The starting design is a 118-residue nanobody that lies across several strands and adjoining loops of its target, the bacterial large ribosomal subunit protein uL24.

Target sequence: MKLHKNDTIKVLSGDDKGRTGKVTRLYPKENKVLVDGLNTYKKHLKNQSDQDSGGVVTLSRPLHVSKLQLICPQCHKPTRVTYSGTGSSKVRLCSKCHKPLTITTPKKTKK

Starting nanobody: EVQLVESGGGLVQPGGSLTLSCAASGSTFSSYFMAWYRQAPGKKRELVAGIDIYVSTGYMDSVKGRFTISRDNAKNSVYLQMNSLRAEDTAVYYCAAADASTLSNGYWGQGTLVTVSS

Numbering runs sequentially along each chain, without an antibody scheme. All structures and binding changes here are computed predictions, untested by experiment.

In the binder's CDR2, Asp52 hydrogen-bonds to target Tyr41, Tyr54 rests against target Tyr27 and Pro62, and Ser56 hydrogen-bonds to the backbone of target Ser60. Phe33 of CDR1 covers target Lys43, Leu45 and Leu59, while Leu103 of CDR3 pairs backbones with target Lys46. Framework Arg45 forms a salt bridge with target Asp52.

What does S56F/T57I do in CDR2? The calculation strongly disfavors it and yields no reliable complex. In the parent sequence, Ser56 fits against target Leu34, Leu59 and Ser60, whereas Thr57 only grazes the surface. Phenylalanine may crowd the serine's site, and it has no hydroxyl to offer, but either mutation could be responsible.

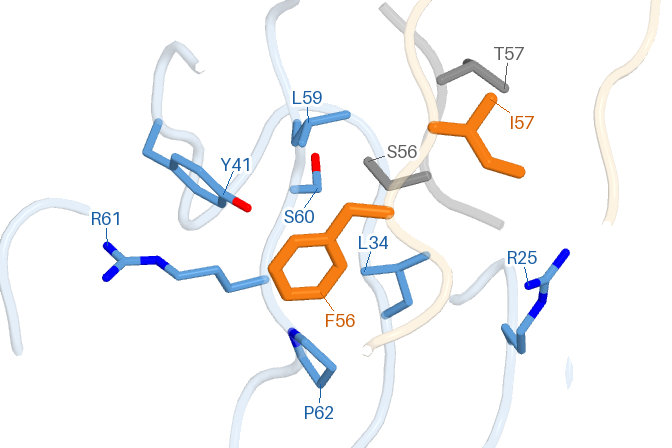
S56F/T57I near target Leu34, Leu59 and Ser60, with old side chains in gray, new ones in orange and target residues in blue. Here and below, any dashes link polar atoms that lie close in one sampled model; the description keeps to bonds found in a majority of the models.

How does F33D/A100Y fare? It is a far poorer predicted binder, with no dependable placement on the target. Aspartate puts a charge where Phe33 meets target Leu45 and Leu59, and tyrosine adds bulk where Ala100 of CDR3 brushes target Lys43. Either could plausibly upset the fit.

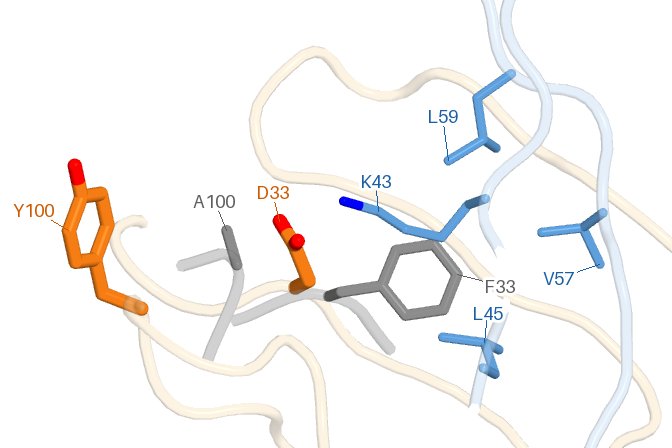
F33D/A100Y beside target Lys43, Leu45, Val57 and Leu59.

What follows from D52N/S104Y? This variant is favored by the calculation and becomes the parent sequence. Binder Asn52 keeps the hydrogen bond to target Tyr41, gives up packing against target Leu59 and adds a bond to the backbone of target Ser60. An amide can donate a hydrogen bond where a carboxylate cannot, which may help. Tyr104 in CDR3, like the serine before it, skims target Lys46 and Gln48, though its share cannot be separated.

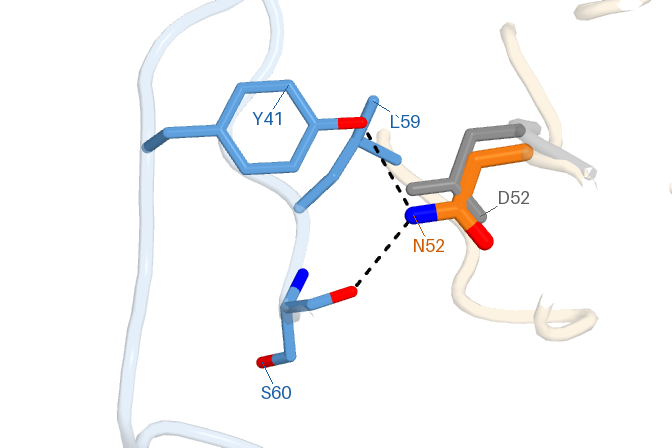
D52N with target Tyr41, Leu59 and Ser60.

Where does Y54V/N105Y stand? It is heavily disfavored, and its bound structure is uncertain. Valine probably cannot cover target Tyr27, Arg61 and Pro62 as the Tyr54 ring does. However, the variant also replaces Asn105 of CDR3, which has a backbone hydrogen bond with target Gln48, so the cause remains open.

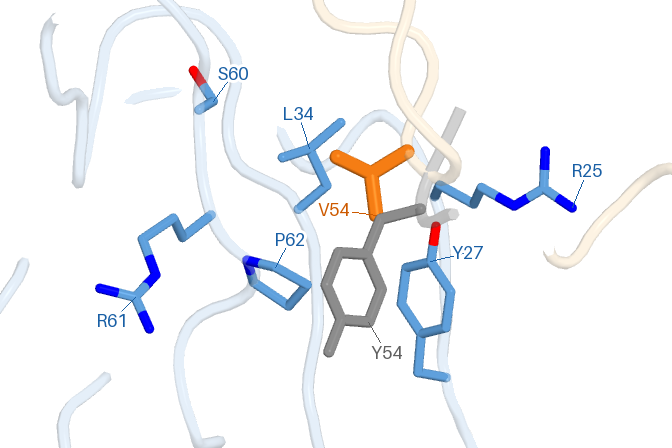
Y54V near target Tyr27, Arg61 and Pro62.

What happens with F33G alone? Predicted binding is essentially unchanged, and the parent sequence stays. The ring's contacts with target Lys43 and Leu59 vanish, as does the packing of binder Leu47 against target Leu45. Binder Asn105 gains a hydrogen bond to target Lys43, which may compensate.

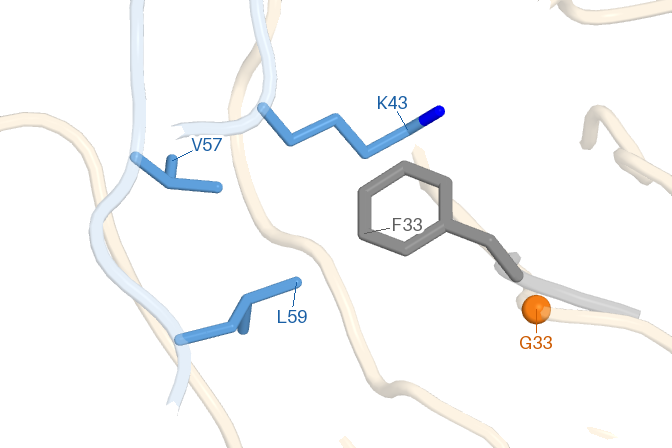
F33G with target Lys43, Val57 and Leu59.

How does the calculation treat S56N? It strongly disfavors the mutation and finds no convincing way to seat the binder. Ser56 lies against target Leu34 while bonding to the backbone of target Ser60. Asparagine is also polar, so its greater size or different geometry is the likelier difficulty.

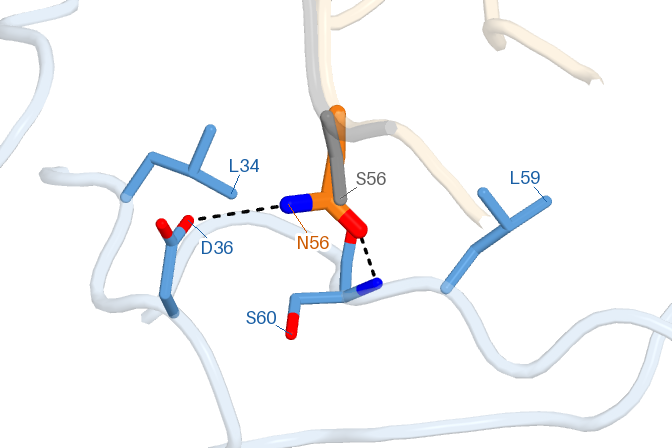
S56N among target Leu34, Asp36, Leu59 and Ser60.

What is the effect of G50N in CDR2? The result is a much poorer predicted binder whose position is unresolved. Gly50 makes only glancing contact with target Leu59. There may be no room for a side chain here, or the nanobody's own conformation may depend on glycine.

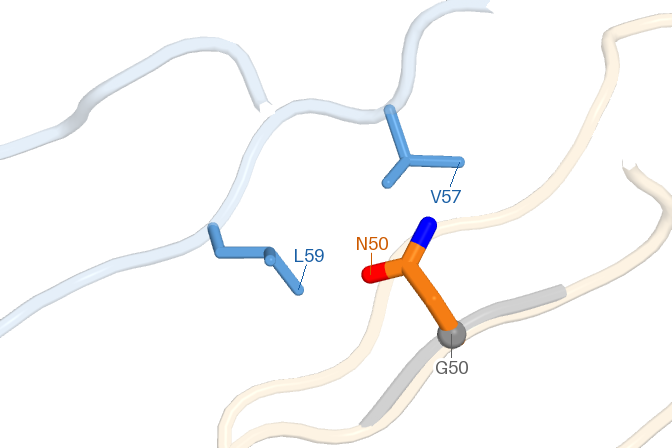
G50N laid onto the parent sequence's pose, near target Val57 and Leu59.

How does N52T/Y59F compare with the parent sequence? It is disfavored by a wide margin, leaving no trustworthy complex to inspect. The shorter, branched threonine may fail to bridge target Tyr41 and Ser60 as Asn52 does. Binder Tyr59 scarcely reaches target Val57, but this pair alone cannot rule out a cost from losing its hydroxyl.

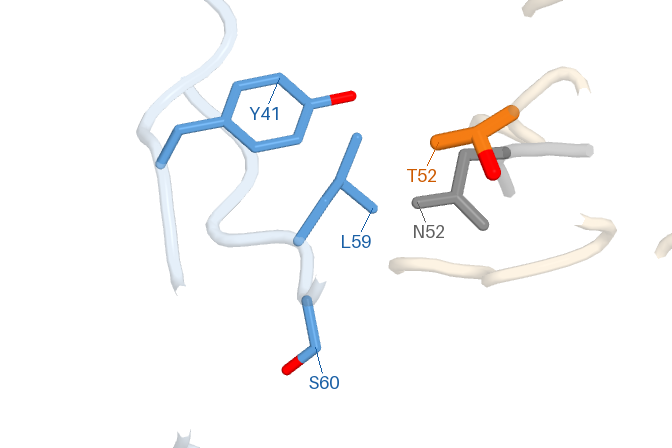
N52T beside target Tyr41, Leu59 and Ser60.

What comes of T28S/Y104E? The calculation has no clear preference, and neither mutation is kept. Position 28 in CDR1 has no lasting contact with the target either way. Glu104 trades faint contact with target Lys46 and Gln48 for faint contact with target Lys43, to which binder Leu103 gains a backbone hydrogen bond. The new charge forms no salt bridge despite the nearby lysines.

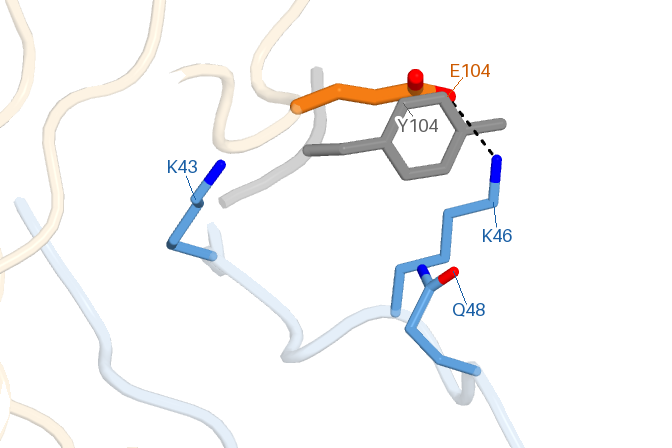
Y104E near target Lys43, Lys46 and Gln48.

And what of T28S/V55G? It is a better predicted binder, and both mutations are carried forward. Ser28 still makes no steady contact. Val55 had leaned on target Arg25, whereas Gly55 only brushes that residue and target Leu34, and binder Leu47 loses its packing against target Val57. These contacts do not explain the gain. Glycine might let CDR2 turn more comfortably, but it is not tested alone.

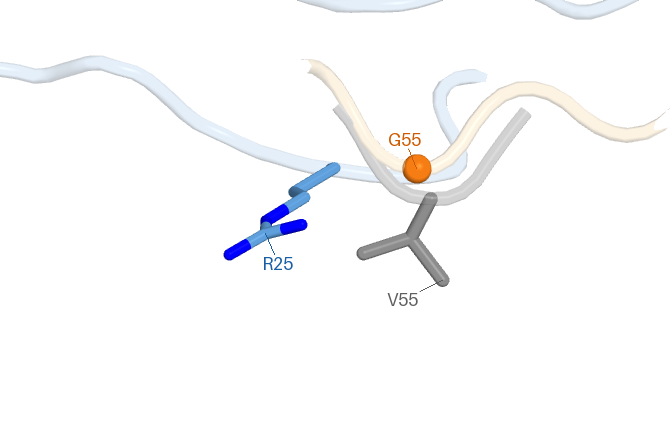
V55G next to target Arg25.

Does Y54F/G106K shift the prediction? It comes out about level, so the parent sequence stands. Phe54 retains the ring's contacts with target Tyr27, Leu34, Arg61 and Pro62, although a backbone hydrogen bond with target Arg25 disappears. Lys106 in CDR3 loses glycine's marginal contact with target Gln48. The hydroxyl of Tyr54 appears dispensable.

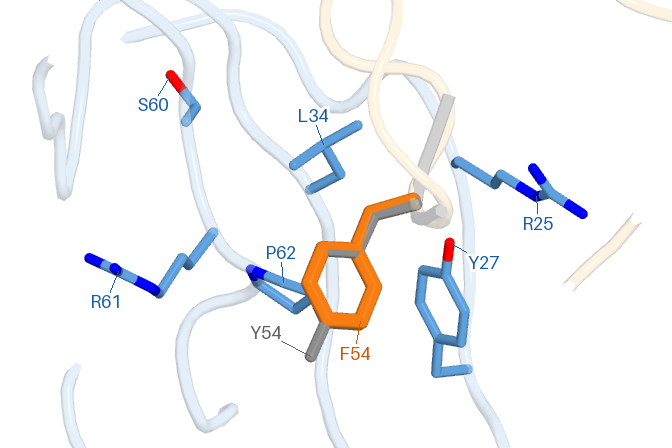
Y54F with target Arg25, Tyr27, Leu34, Arg61 and Pro62.

What does N52F/N105H bring? This variant is sharply disfavored and cannot be placed with confidence. Phenylalanine's side chain cannot reproduce the hydrogen bonds from Asn52 to target Tyr41 and Ser60, a plausible cost. Histidine may also disturb the backbone bond between binder position 105 and target Gln48.

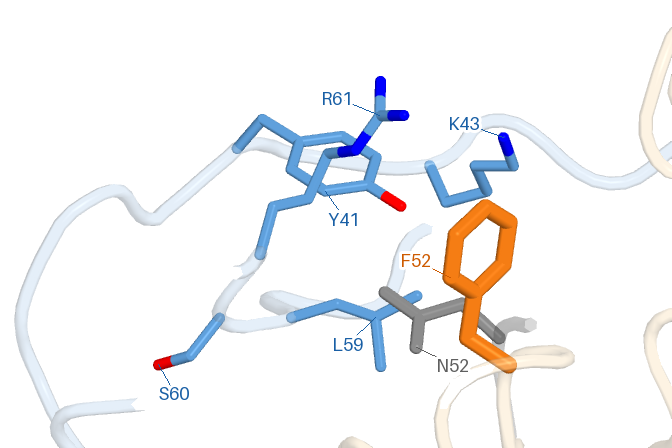
N52F near target Tyr41, Leu59 and Ser60.

How does Y54H/N105Y turn out? It is a far poorer predicted binder. His54 still meets target Tyr27, Leu34 and Pro62 but no longer packs against target Arg61. Tyr105 exchanges the backbone bond with target Gln48 for contact with target Leu45, and binder Ser56 slips off target Leu34. The smaller, more polar ring at 54, the bulk at 105, or both may be at fault.

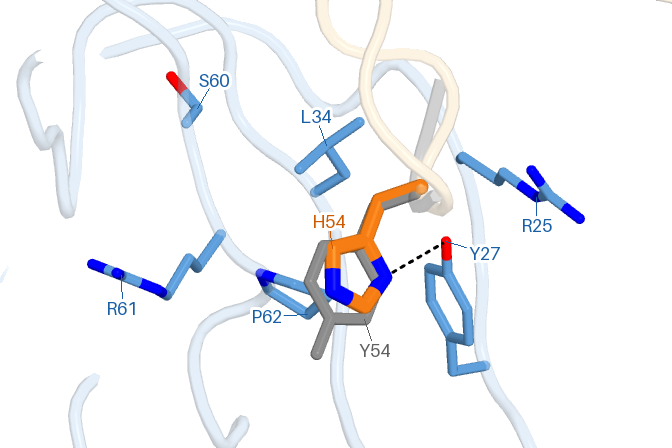
Y54H among target Tyr27, Leu34, Arg61 and Pro62.

What does the calculation make of Y59F/T102V? It neither favors nor disfavors the pair, which is not retained. Phe59 still grazes target Val57, and Val102 in CDR3 keeps threonine's backbone hydrogen bond with target Lys43. Tolerance of Y59F here suggests that N52T is the costly half of N52T/Y59F.

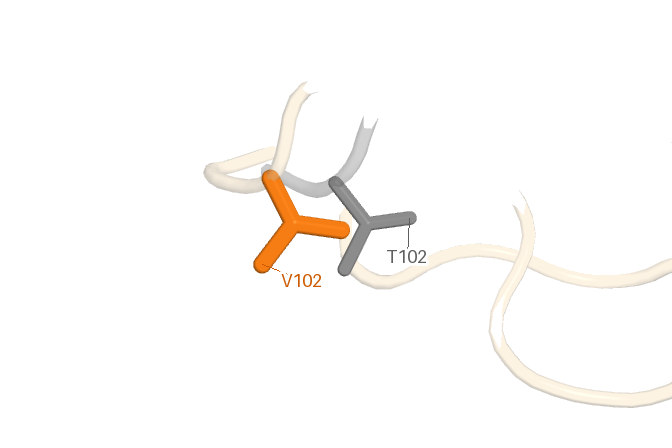
T102V, with no target residue close enough to be drawn.

Where does S56F/G106L land? It is strongly disfavored, with no well-defined bound arrangement. Gly106 hardly contacts target Gln48 and accepts lysine in Y54F/G106K. Suspicion therefore falls on fitting a large ring where Ser56 meets target Leu34, Leu59 and Ser60, though leucine may contribute.

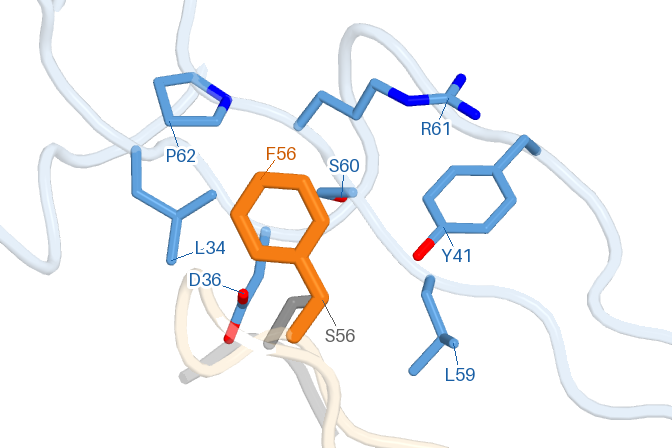
S56F laid onto the parent sequence's pose, near target Leu34, Leu59 and Ser60.

What does A98Q do in CDR3? It gives a better predicted binder and joins the parent sequence. Alanine makes no steady contact, while the longer glutamine hydrogen-bonds to target Lys43. An amide oxygen suits a lysine's amino group, and the new bond apparently outweighs the lost backbone pairing between binder Leu103 and target Lys46.

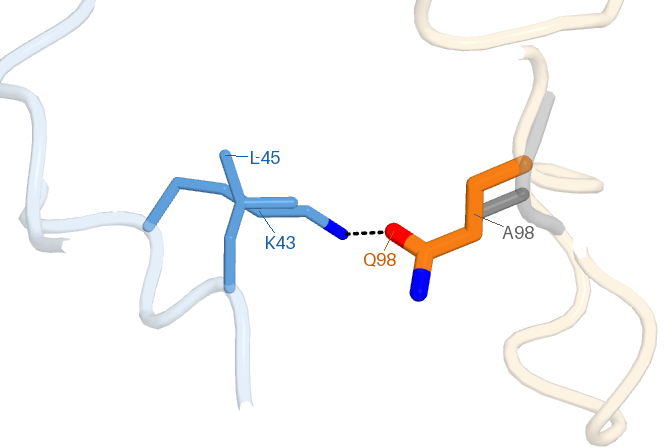
A98Q beside target Lys43 and Leu45.

How does S56N behave in this parent sequence? The calculation again disfavors it heavily. Asn56 keeps serine's contacts with target Leu34 and Ser60, and even adds packing against target Leu59 and a hydrogen bond to target Asp36. Binder Tyr54, however, loses contact with target Leu34. The larger residue may push CDR2 out of its preferred fit, so extra contacts need not mean stronger predicted binding.

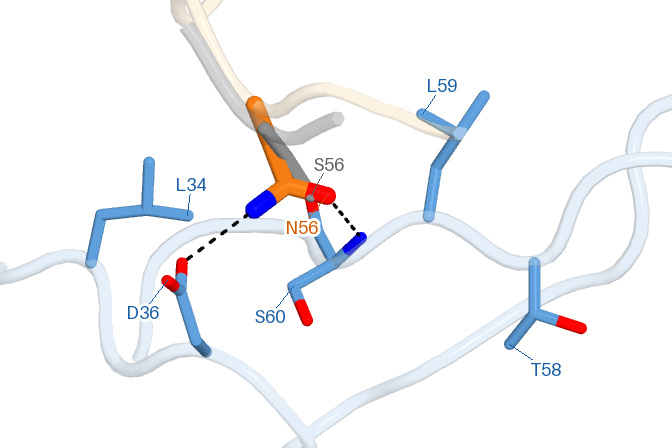
S56N with target Leu34, Asp36, Leu59 and Ser60.

The best design overall carries T28S/D52N/V55G/A98Q/S104Y. It is a far better predicted binder than the start, and its interface is modelled with moderate confidence.

Final nanobody: EVQLVESGGGLVQPGGSLTLSCAASGSSFSSYFMAWYRQAPGKKRELVAGINIYGSTGYMDSVKGRFTISRDNAKNSVYLQMNSLRAEDTAVYYCAAQDASTLYNGYWGQGTLVTVSS

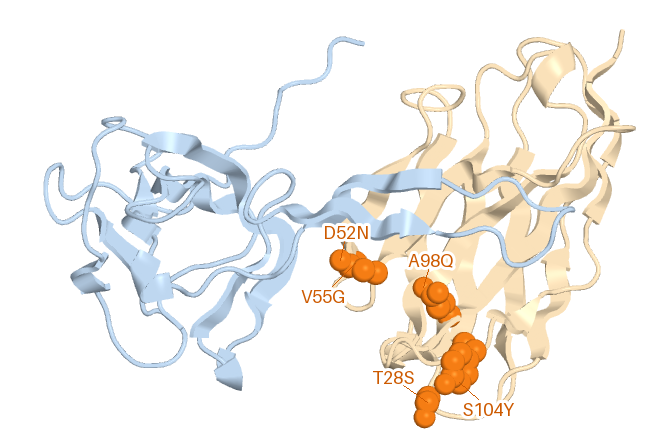
The whole final complex, with the target in pale blue, the binder in pale orange and side chains that differ from the start as orange spheres.

Against uL24, the predictions favor a closely fitted CDR2. That means an amide at binder position 52 to bridge target Tyr41 and the Ser60 backbone, tyrosine or phenylalanine at 54 to cover target Tyr27, Leu34, Arg61 and Pro62, and a small serine at 56 against target Leu34 and Ser60. Glycine is preferred over asparagine at 50, and glycine at 55 belongs to a favored pair. In CDR3, glutamine at 98 supplies a partner for target Lys43.

The framework completes the modelled interface, though no variant tests it. Binder Lys44 and Arg45 hold the target loop from Gln51 to Ser53, with the arginine's charge matched to target Asp52, and binder Leu47 and Met60 lie against target Gly55.

The predictions leave some latitude at binder positions 28, 59, 102, 104 and 106, and accept glycine at 33. They argue most clearly against enlarging Ser56 or putting asparagine at 50. With less certainty, because these mutations come in pairs, they also argue against threonine or phenylalanine at 52, valine or histidine at 54, aromatic replacements for Asn105, and F33D/A100Y.